Engineer: Let's work through binder design against one target. I'll give the sequences and name each change, and you say how it fares.
Target, dynein regulation protein LC7 from Micromonosporaceae: MTQQAITTPPRDWGYLLDGLCTVDGISHALAVAGDGLLIAANRDLPGGIVDQLAATASGLASLTTGASTLMNAGGVEHTVVEMAAGVVIVMAIGDGSQLTVLADKRADLGQVMYEMVSLINRAGAVLTPAPRPPLTP
Starting binder, an 89-residue minibinder: DDLISFIIVFYDDPDDFPSDSDDISDLFRDLRKAFKKFFRKTAKFFESAGDDDDDDDDDDLLDEVIDAFMKALSKAKKLLNALFKELFS

Backbone model:
């Protein structure tokens, strides 16, 4: 009973994404693997459409990467889609996965993107534990 | 440099509202088809441009790539509108 619950999955994305959704203007957040499969979503995201959101975010990332290749513009770090109903922001995490946020149109996009970068940096630490100094007697 | 931000603003034409949120899976399938077409047209364009001559076809192929990109964007917009309806209704 004791140890196995503590050796949690290597990802605590659900907790991090719930925290991200406390930012004013952010309504939903999800992390998506490079192949379009959902890694995690915030707890309020309806399960019936979460897989479709994950696939849509992956498709957007692929589409903008293709457009950047056509333009010889390099890799795509951020994709921002502004719509009448709101804003979708997709950020590359650097390991092929991505963070997607759905935000209110009134949200401060600068603040939203700053908070997304902060989460990605913390997620990098979780996925790649900080190197320890060499063991000493 | 090595990384860019890609910004898309859908404010020109609100015609792409879904008529009913009947099937997000169909809208997603449409988006996947449009993306495959864009990828295929882009690859064909680069194969033609690699010949490095004054081919008349290069202008036509680029027009086809741009058209496929705009259609993929239209499908993405429609799908996103449907997803937002589901989330906020």
């Amino acid at each position: 009973m004791t140890q196995q619950a503590i050796t949690t999955p290597p990802r605590d994305w659900g907790y991090l994404l719930d925290g991200l959704c406390t930012v004013d203007g952010i309504s939903h957040a999800l992390a998506v693997a490079g192949d379009g499969l959902l890694i995690a979503a915030n707890r309020d995201l309806p399960g019936g459409i979460v897989d479709q959101l994950a696939a849509t975010a992956s498709g957007l990332a692929s589409l903008t990467t293709g457009a950047s290749t056509l333009m010889n513009a390099g890799g795509v770090e951020h994709t921002v889609v502004e719509m009448a109903a709101g804003v979708v922001i997709v950020m590359a995490i650097g390991d092929g996965s991505q963070l997607t946020v759905l935000a209110d149109k009134r949200a401060d996009l600068g603040q939203v993107m700053y908070e997304m970068v902060s989460l990605i940096n913390r997620a990098g630490a979780v996925l790649t534990p900080a190197p320890r100094p060499p063991l000493t007697p | 440099d090595d990384l860019i931000s890609f910004i898309i603003v859908f404010y020109d034409d609100p015609d792409d509202f879904p008529s009913d949120s009947d099937d997000i899976s169909d809208l997603f399938r449409d988006l996947r088809k449009a993306f495959k077409k864009f990828f295929r047209k882009t690859a064909k364009f680069f194969e033609s441009a690699g010949d490095d001559d004054d081919d008349d076809d290069d202008d036509d192929l680029l027009d086809e790539v741009i058209d496929a990109f705009m259609k993929a964007l239209s499908k993405a917009k429609k799908l996103l509108n449907a997803l937002f309806k589901e989330l906020f209704s």
How does this binder sit on the target?

Analyst: In the model, an edge strand near the binder's start, Phe6 to Phe10, pairs backbone to backbone with the target strand around His78, Val80 and Glu82. Just before it, the loop with Leu3 and Ile4 meets the target's Ala73 to Glu77 turn. Two binder helices then lay mostly oily side chains over the target helix running from Ile49 to Met71. The end of helix 2 also reaches the target's Met83 to Val88 region. Structures and outcomes alike are a model's reasonable guesses, not measurements.

Engineer: The first variant carries two changes, I4T in the loop and L80W in helix 2. How does it do?

Analyst: It comes out behind in the prediction, so the starting binder remains the working design. Ile4 nestles against the target's Ala73 and Val76, while Leu80 covers Thr56, Met83 and Val88. The variant's own placement is too uncertain to read new contacts. Tryptophan is much bulkier than leucine and may not fit, but the pair can't be separated.

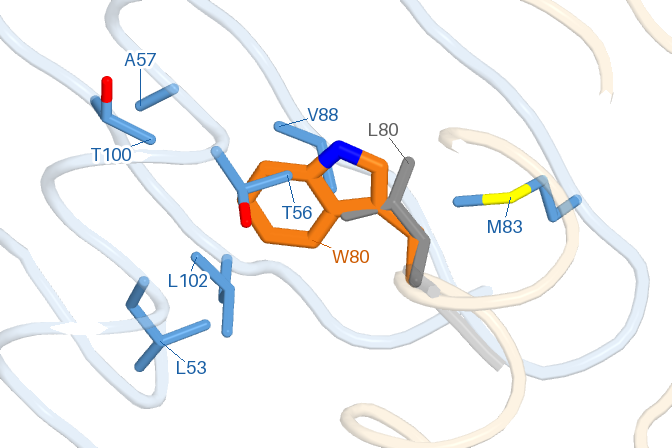
L80W, with the old side chain in gray, the new one in orange and target residues including Thr56, Met83 and Val88 in blue. These views use one predicted model apiece and draw its polar contacts as dashes; the description keeps to bonds found in a majority of the models.

Engineer: Now F84M alone, near the end of helix 2.

Analyst: This change is predicted to impair binding, and it is not kept. Phe84 sits against the target's Met83, Ala85, Gly86, Val88 and Leu102. Methionine is oily too, so lost greasiness is not the answer. The missing aromatic ring may matter, but with no dependable pose for Met84, the contacts don't settle it.

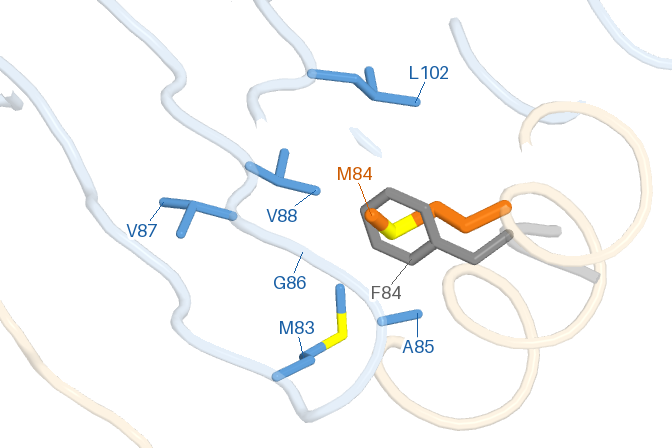
F84M beside the target's Met83, Ala85, Gly86, Val87, Val88 and Leu102.

Engineer: And L87H, three residues further along the same helix?

Analyst: Predicted to be harmful; the working design stays put. Leu87 rests on the target's His28, Leu45 and Ile49. Histidine is more polar, which probably suits the oily Leu45 and Ile49 poorly. Where His87 ends up is not modelled reliably.

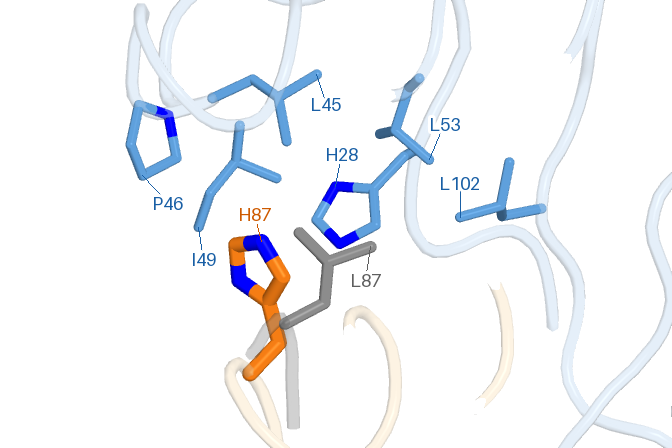
L87H near the target's His28, Leu45 and Ile49.

Engineer: The next variant pairs I7F, in the edge strand, with F38L, in helix 1.

Analyst: The pair falls behind the working design in the prediction. Ile7 makes only slight contact with the target's Val80, whereas Phe38 packs against Leu63 and Gly66. Leucine is smaller than phenylalanine and may cover less there. Still, either change could be at fault, and the new side chains have no trustworthy positions.

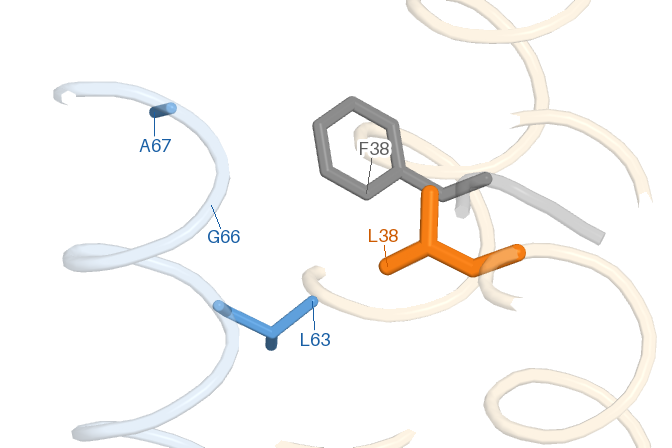
F38L facing the target's Leu63, Gly66 and Ala67.

Engineer: Three changes in helix 2 now: L73I, E86Q and L87A.

Analyst: Together they are predicted to be damaging, and none is carried forward. Leu73 touches the target's Leu63, Glu86 lies along Ile49, and Leu87 covers His28, Leu45 and Ile49. Alanine's short side chain probably leaves much of that last patch uncovered. That is a suspicion about one member of a trio, since the model doesn't place the variant firmly.

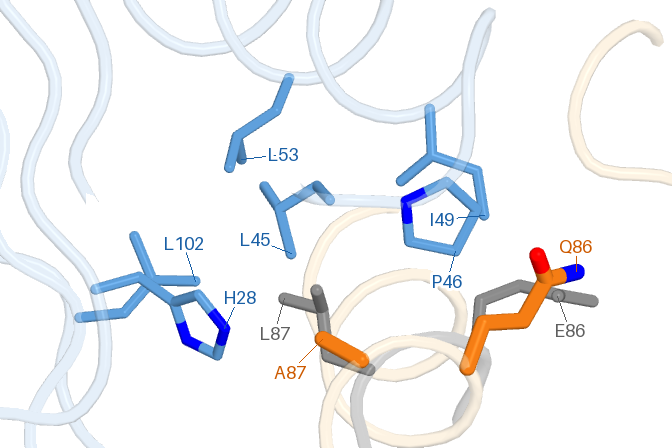
L87A and E86Q near the target's His28, Leu45 and Ile49.

Engineer: What about I4K in the loop, V9I in the strand and F84S in helix 2?

Analyst: Binding is predicted to suffer, so all three are dropped. Ile4 packs on the target's Ala73 and Val76, Val9 on Glu82, and Phe84 on the patch from Met83 to Val88 plus Leu102. Lysine and serine swap oily surface for polar groups, a likely cost at both places. No single change can be blamed, and the new contacts are unclear.

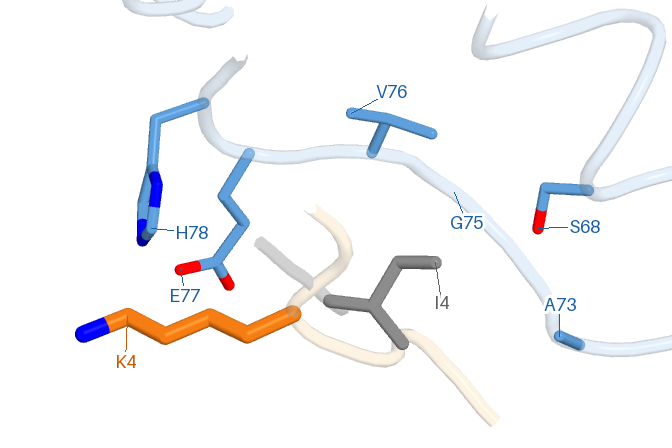
I4K near the target's Ala73, Gly75, Val76 and Glu77.

Engineer: The same working design, then, with F6N in the strand, F28V in helix 1 and L80W in helix 2.

Analyst: This trio also comes out behind. Phe6 fills a pocket formed by the target's Thr64, Ala67 and Met71, Phe28 touches Ala55, and Leu80 covers Thr56, Met83 and Val88. Polar asparagine is a doubtful replacement in Phe6's oily setting. The pose is again unreliable, and the three effects remain tangled.

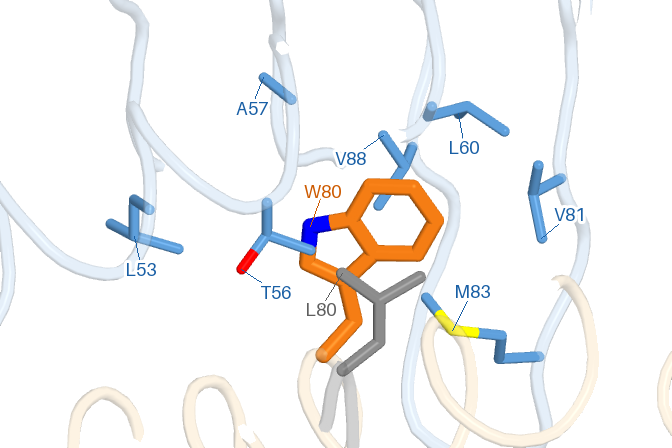
L80W among target residues including Thr56, Leu60, Val81, Met83 and Val88.

Engineer: I4Y with F84V?

Analyst: Predicted to be harmful as a pair, and set aside. Tyrosine replaces an isoleucine that packs on the target's Ala73 and Val76, and valine replaces the broad phenylalanine against Met83, Ala85, Gly86, Val88 and Leu102. Valine's smaller size may leave part of that second surface bare. The split between the two changes is unknown, as are their settled positions.

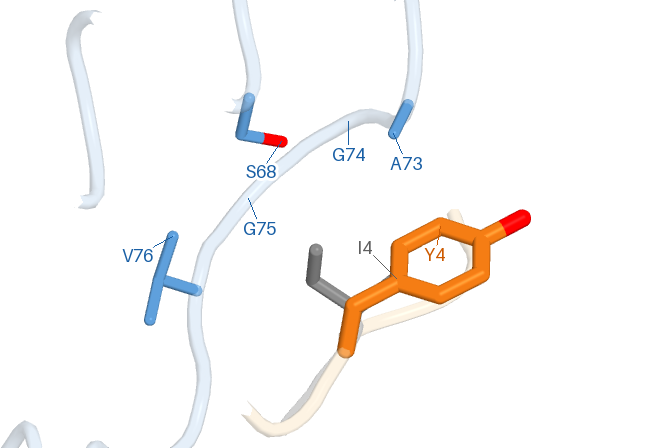
I4Y near the target's Ala73, Gly74, Gly75 and Val76.

Engineer: Next, A72M and F88M, both in helix 2.

Analyst: The prediction puts this variant behind, so the working design doesn't change. Ala72 sits close to the target's Leu63, and Phe88 touches Ser27. The much longer methionine at 72 could crowd its surroundings. That is only an inference, because the changes came together and their new contacts can't be read.

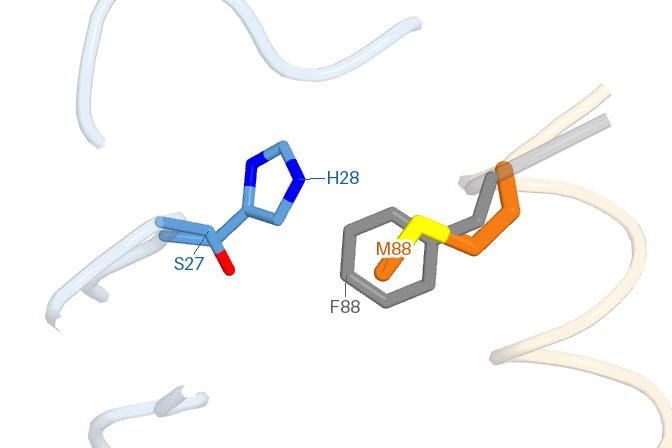
F88M beside the target's Ser27 and His28.

Engineer: Helix 2 again, with L80P and L83Y.

Analyst: These two are predicted to impair binding. Leu80 packs on the target's Thr56, Met83 and Val88, and Leu83 on Leu53. Proline tends to break or kink a helix, which could disturb everything around it. L83Y may contribute too, and the variant has no dependable pose.

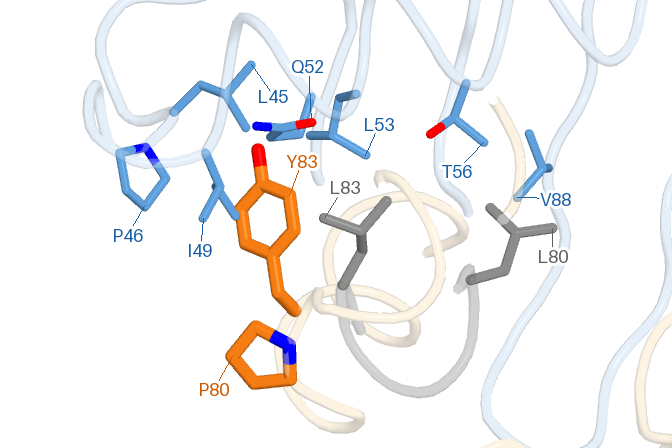
L83Y and L80P laid onto the earlier design's pose, near target residues including Leu53, Thr56 and Val88.

Engineer: In helix 1, F35N and F39H.

Analyst: Predicted to be strongly advantageous, a large gain, and both changes enter the working design. Phe35 packed on the target's Leu63. Asn35 keeps that contact and adds a side-chain hydrogen bond to the backbone of Gly59. Phe39 had no steady contact, while His39 hydrogen-bonds to both the backbone and side chain of Ser62. Polar groups probably suit this strip because it offers hydrogen-bonding partners. The two changes' shares can't be separated.

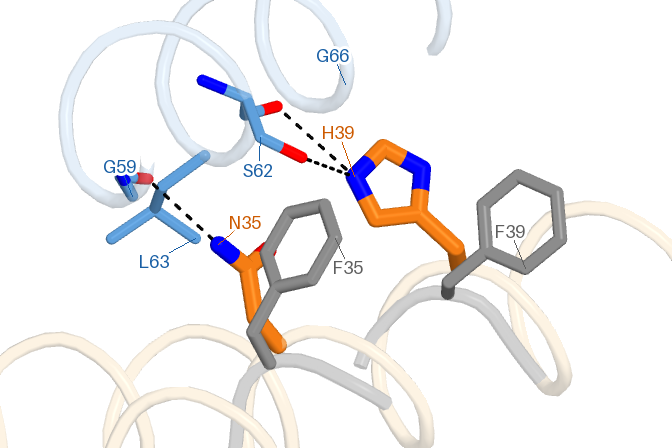
F35N and F39H near the target's Gly59, Ser62, Leu63 and Gly66.

Engineer: On that new working design, try F6I, F84Y and F88N.

Analyst: It comes out behind, and the working design keeps all three phenylalanines. Ile6 retains its backbone pairing with the target's His78 and Val80, but loses packing on Ala67, Ser68, Met71 and Thr79. Tyr84 no longer touches Met83, Val87 or Val88, and Asn88 loses Ser27. Reduced packing is a plausible cause, though not one that can be pinned to a single change.

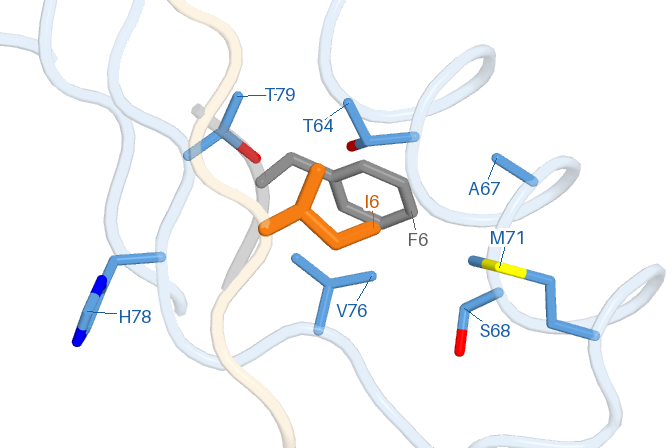
F6I in the pocket lined by the target's Thr64, Ala67, Ser68, Met71, Val76 and Thr79.

Engineer: F69Q alone, in the middle of helix 2?

Analyst: Predicted to be severely damaging, a large drop from one change. Phe69 lies against the target's Leu63 and Ala67. Glutamine puts a polar group where an oily ring sat, which likely explains the loss. Its new position is not modelled with confidence.

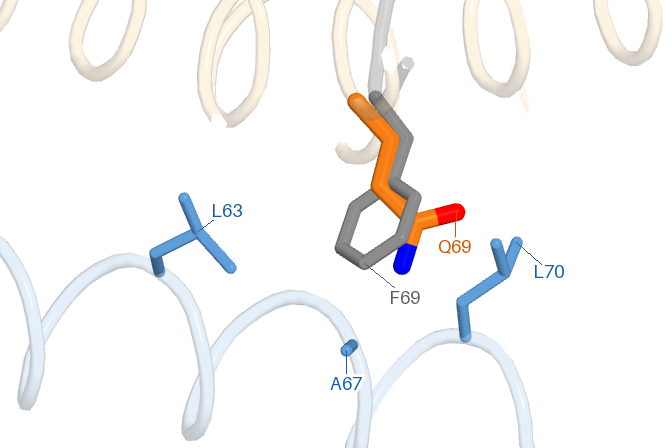
F69Q facing the target's Leu63, Ala67 and Leu70.

Engineer: Back to the edge strand, with I7H alone.

Analyst: The change is predicted to improve binding, so His7 joins the working design. Ile7 merely grazed the target's Val80. His7 packs on Val80 and Glu82 and hydrogen-bonds to Glu82. A polar side chain probably suits this spot because acidic Glu82 is within reach. Phe6 loses its contact with Ser68, evidently an affordable price.

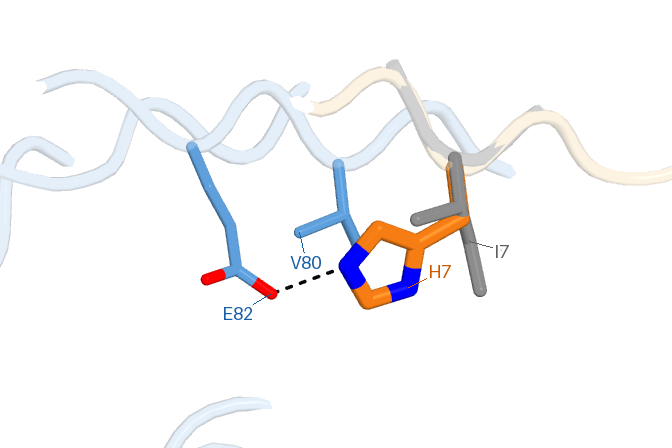
I7H beside the target's Val80 and Glu82.

Engineer: Now I8F in the strand, with L62F and A76L in helix 2.

Analyst: The trio is predicted to be helpful, and it is carried forward whole. Phe8 keeps the strand pairing and the packing on the target's Val81, and adds Thr64 and Thr79. Leu76 now packs on Leu60, which Ala76 hardly reached. Phe62 shows no steady contact, so its part is unclear. Larger oily side chains at 8 and 76 probably cover more surface, even though Phe45, Phe69 and Ala72 each lose a contact.

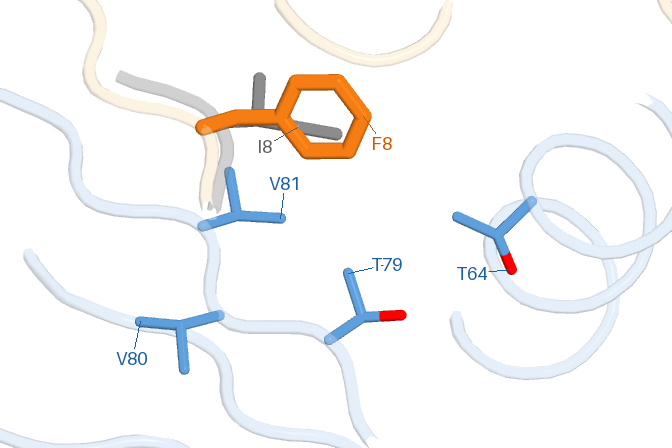
I8F near the target's Thr64, Thr79, Val80 and Val81.

Engineer: F6M, I24T and L87I, one in each of the strand and the two helices?

Analyst: Predicted to be tolerated, with no clear gain or loss, so the working design stays as it is. Met6 keeps the target's Thr64, Ala67 and Ser68 but gives up Met71 and Val76. Thr24 still touches Gln52. Ile87 holds His28 and Ile49 and adds Leu102. Isoleucine is as oily as leucine and similar in size, which may be why position 87 accepts it.

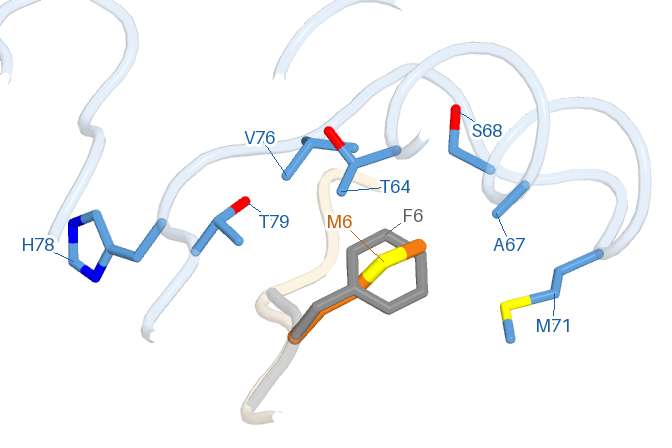
F6M among the target's Thr64, Ala67, Ser68, Met71, Val76 and Thr79.

Engineer: F88Y alone, near the binder's end.

Analyst: Harmless in the prediction, about level with the working design, which keeps Phe88. The old ring packs on the target's Ser27, and Tyr88 hydrogen-bonds to that same serine. Tyrosine keeps the aromatic ring while adding a polar group, so one kind of contact may simply replace another. Phe38 and Phe84 each lose a contact as well.

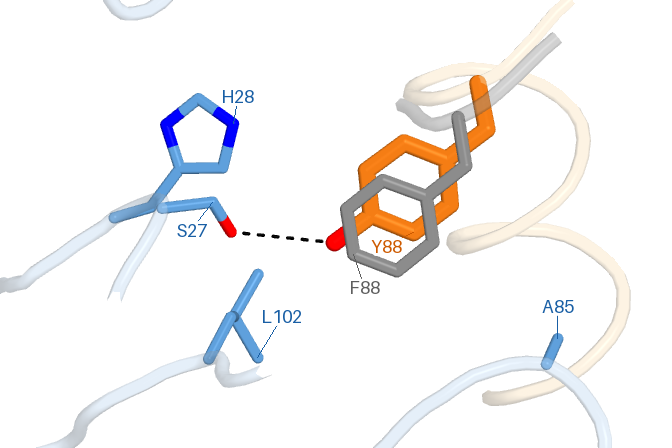
F88Y near the target's Ser27, His28, Ala85 and Leu102.

Engineer: What does N35H in helix 1 do, together with F84Q in helix 2?

Analyst: It neither helps nor harms in the prediction, and the working design is kept. His35 holds the hydrogen bond to the target's Gly59 backbone and adds one to Ser62. Gln84 gives up Gly86, Val87, Val88 and Leu102, but gains a hydrogen bond to the backbone of Ala85. The new polar contacts may offset the lost packing. Neither change has been tried alone.

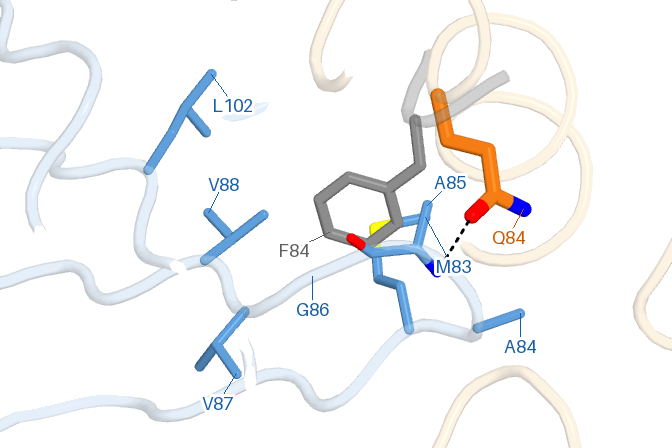
F84Q near the target's Met83, Ala84, Ala85, Gly86, Val87, Val88 and Leu102.

Engineer: And F28I in helix 1 with V65A in helix 2?

Analyst: This pair comes out ahead, and both changes are adopted. Ile28 keeps the target's Ala55 and adds Gln52, while the smaller Ala65 still packs on Leu70. The slimmer side chains may let the helices settle better, since Asn35 and Phe38 also gain contacts. Phe84 loses Leu102, and credit can't be divided between the two.

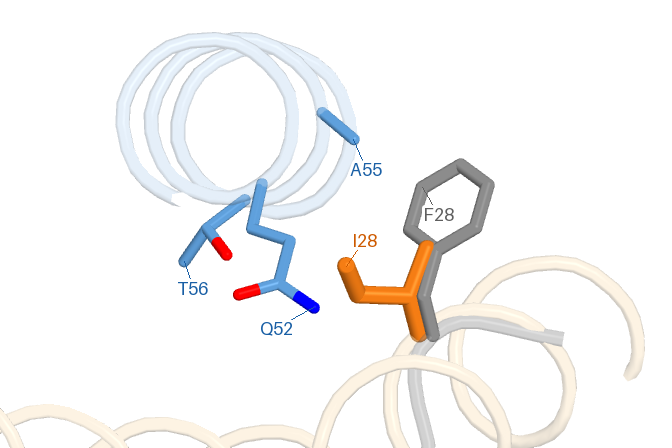
F28I beside the target's Gln52, Ala55 and Thr56.

Engineer: Which design is best overall, and how far has it come?

Analyst: It is the working design as it now stands, with I7H, I8F, F28I, F35N, F39H, L62F, V65A and A76L. It is predicted to bind far better than the starting binder, and its modelled interface is confident. Whether it binds in reality is unknown.
Best design: DDLISFHFVFYDDPDDFPSDSDDISDLIRDLRKANKKFHRKTAKFFESAGDDDDDDDDDDLFDEAIDAFMKALSKLKKLLNALFKELFS

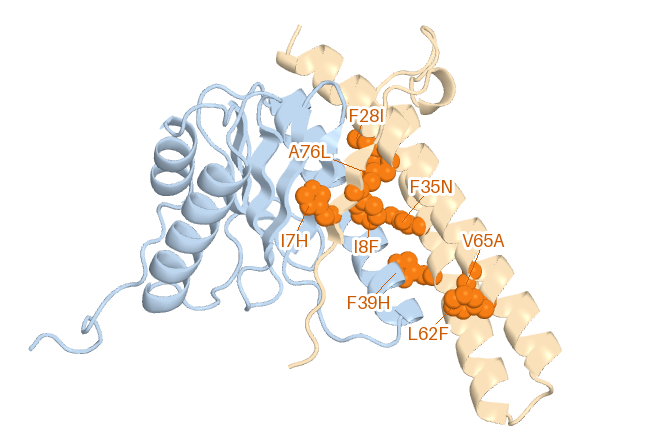
The whole final complex, with the target in pale blue, the binder in pale orange and the side chains that differ from the start as orange spheres.

Engineer: So what does this target want from a binder?

Analyst: The predictions favor an edge strand that pairs with the target's His78, Val80 and Glu82, flanked by two helices with a mostly oily face. In the strand, position 6 wants a large oily side chain: phenylalanine is the safe choice, and methionine passed within a neutral trio. Position 7 favors histidine, which can reach Glu82, and that gain was seen in isolation. Phenylalanine at 8 looks good, but it arrived with two other changes. In the loop before the strand, isoleucine at 4 is worth keeping, since threonine, lysine and tyrosine all appeared in losing combinations.

On helix 1, positions 35 and 39 favor polar side chains that hydrogen-bond around the target's Gly59 and Ser62. Asparagine and histidine brought the large gain there as a pair. Isoleucine at 28 is favored alongside alanine at 65.

On helix 2, keep phenylalanine at 69, where glutamine alone was badly damaging. Position 87 wants leucine or perhaps isoleucine, not histidine, and alanine is suspect. Keep leucine at 80: tryptophan and proline appeared only in losing combinations. Phenylalanine remains the best-supported choice at 84, because methionine alone did worse, though glutamine was tolerated alongside N35H. At 88, an aromatic side chain is the safer choice, with phenylalanine and tyrosine about equal.

In short, avoid putting polar or undersized side chains against the target's oily helix surface, and avoid proline within the binder's helices. Save polar groups for places where the target offers a partner, such as Gly59, Ser62 or Glu82. Where changes came together, test them singly before trusting any one of them.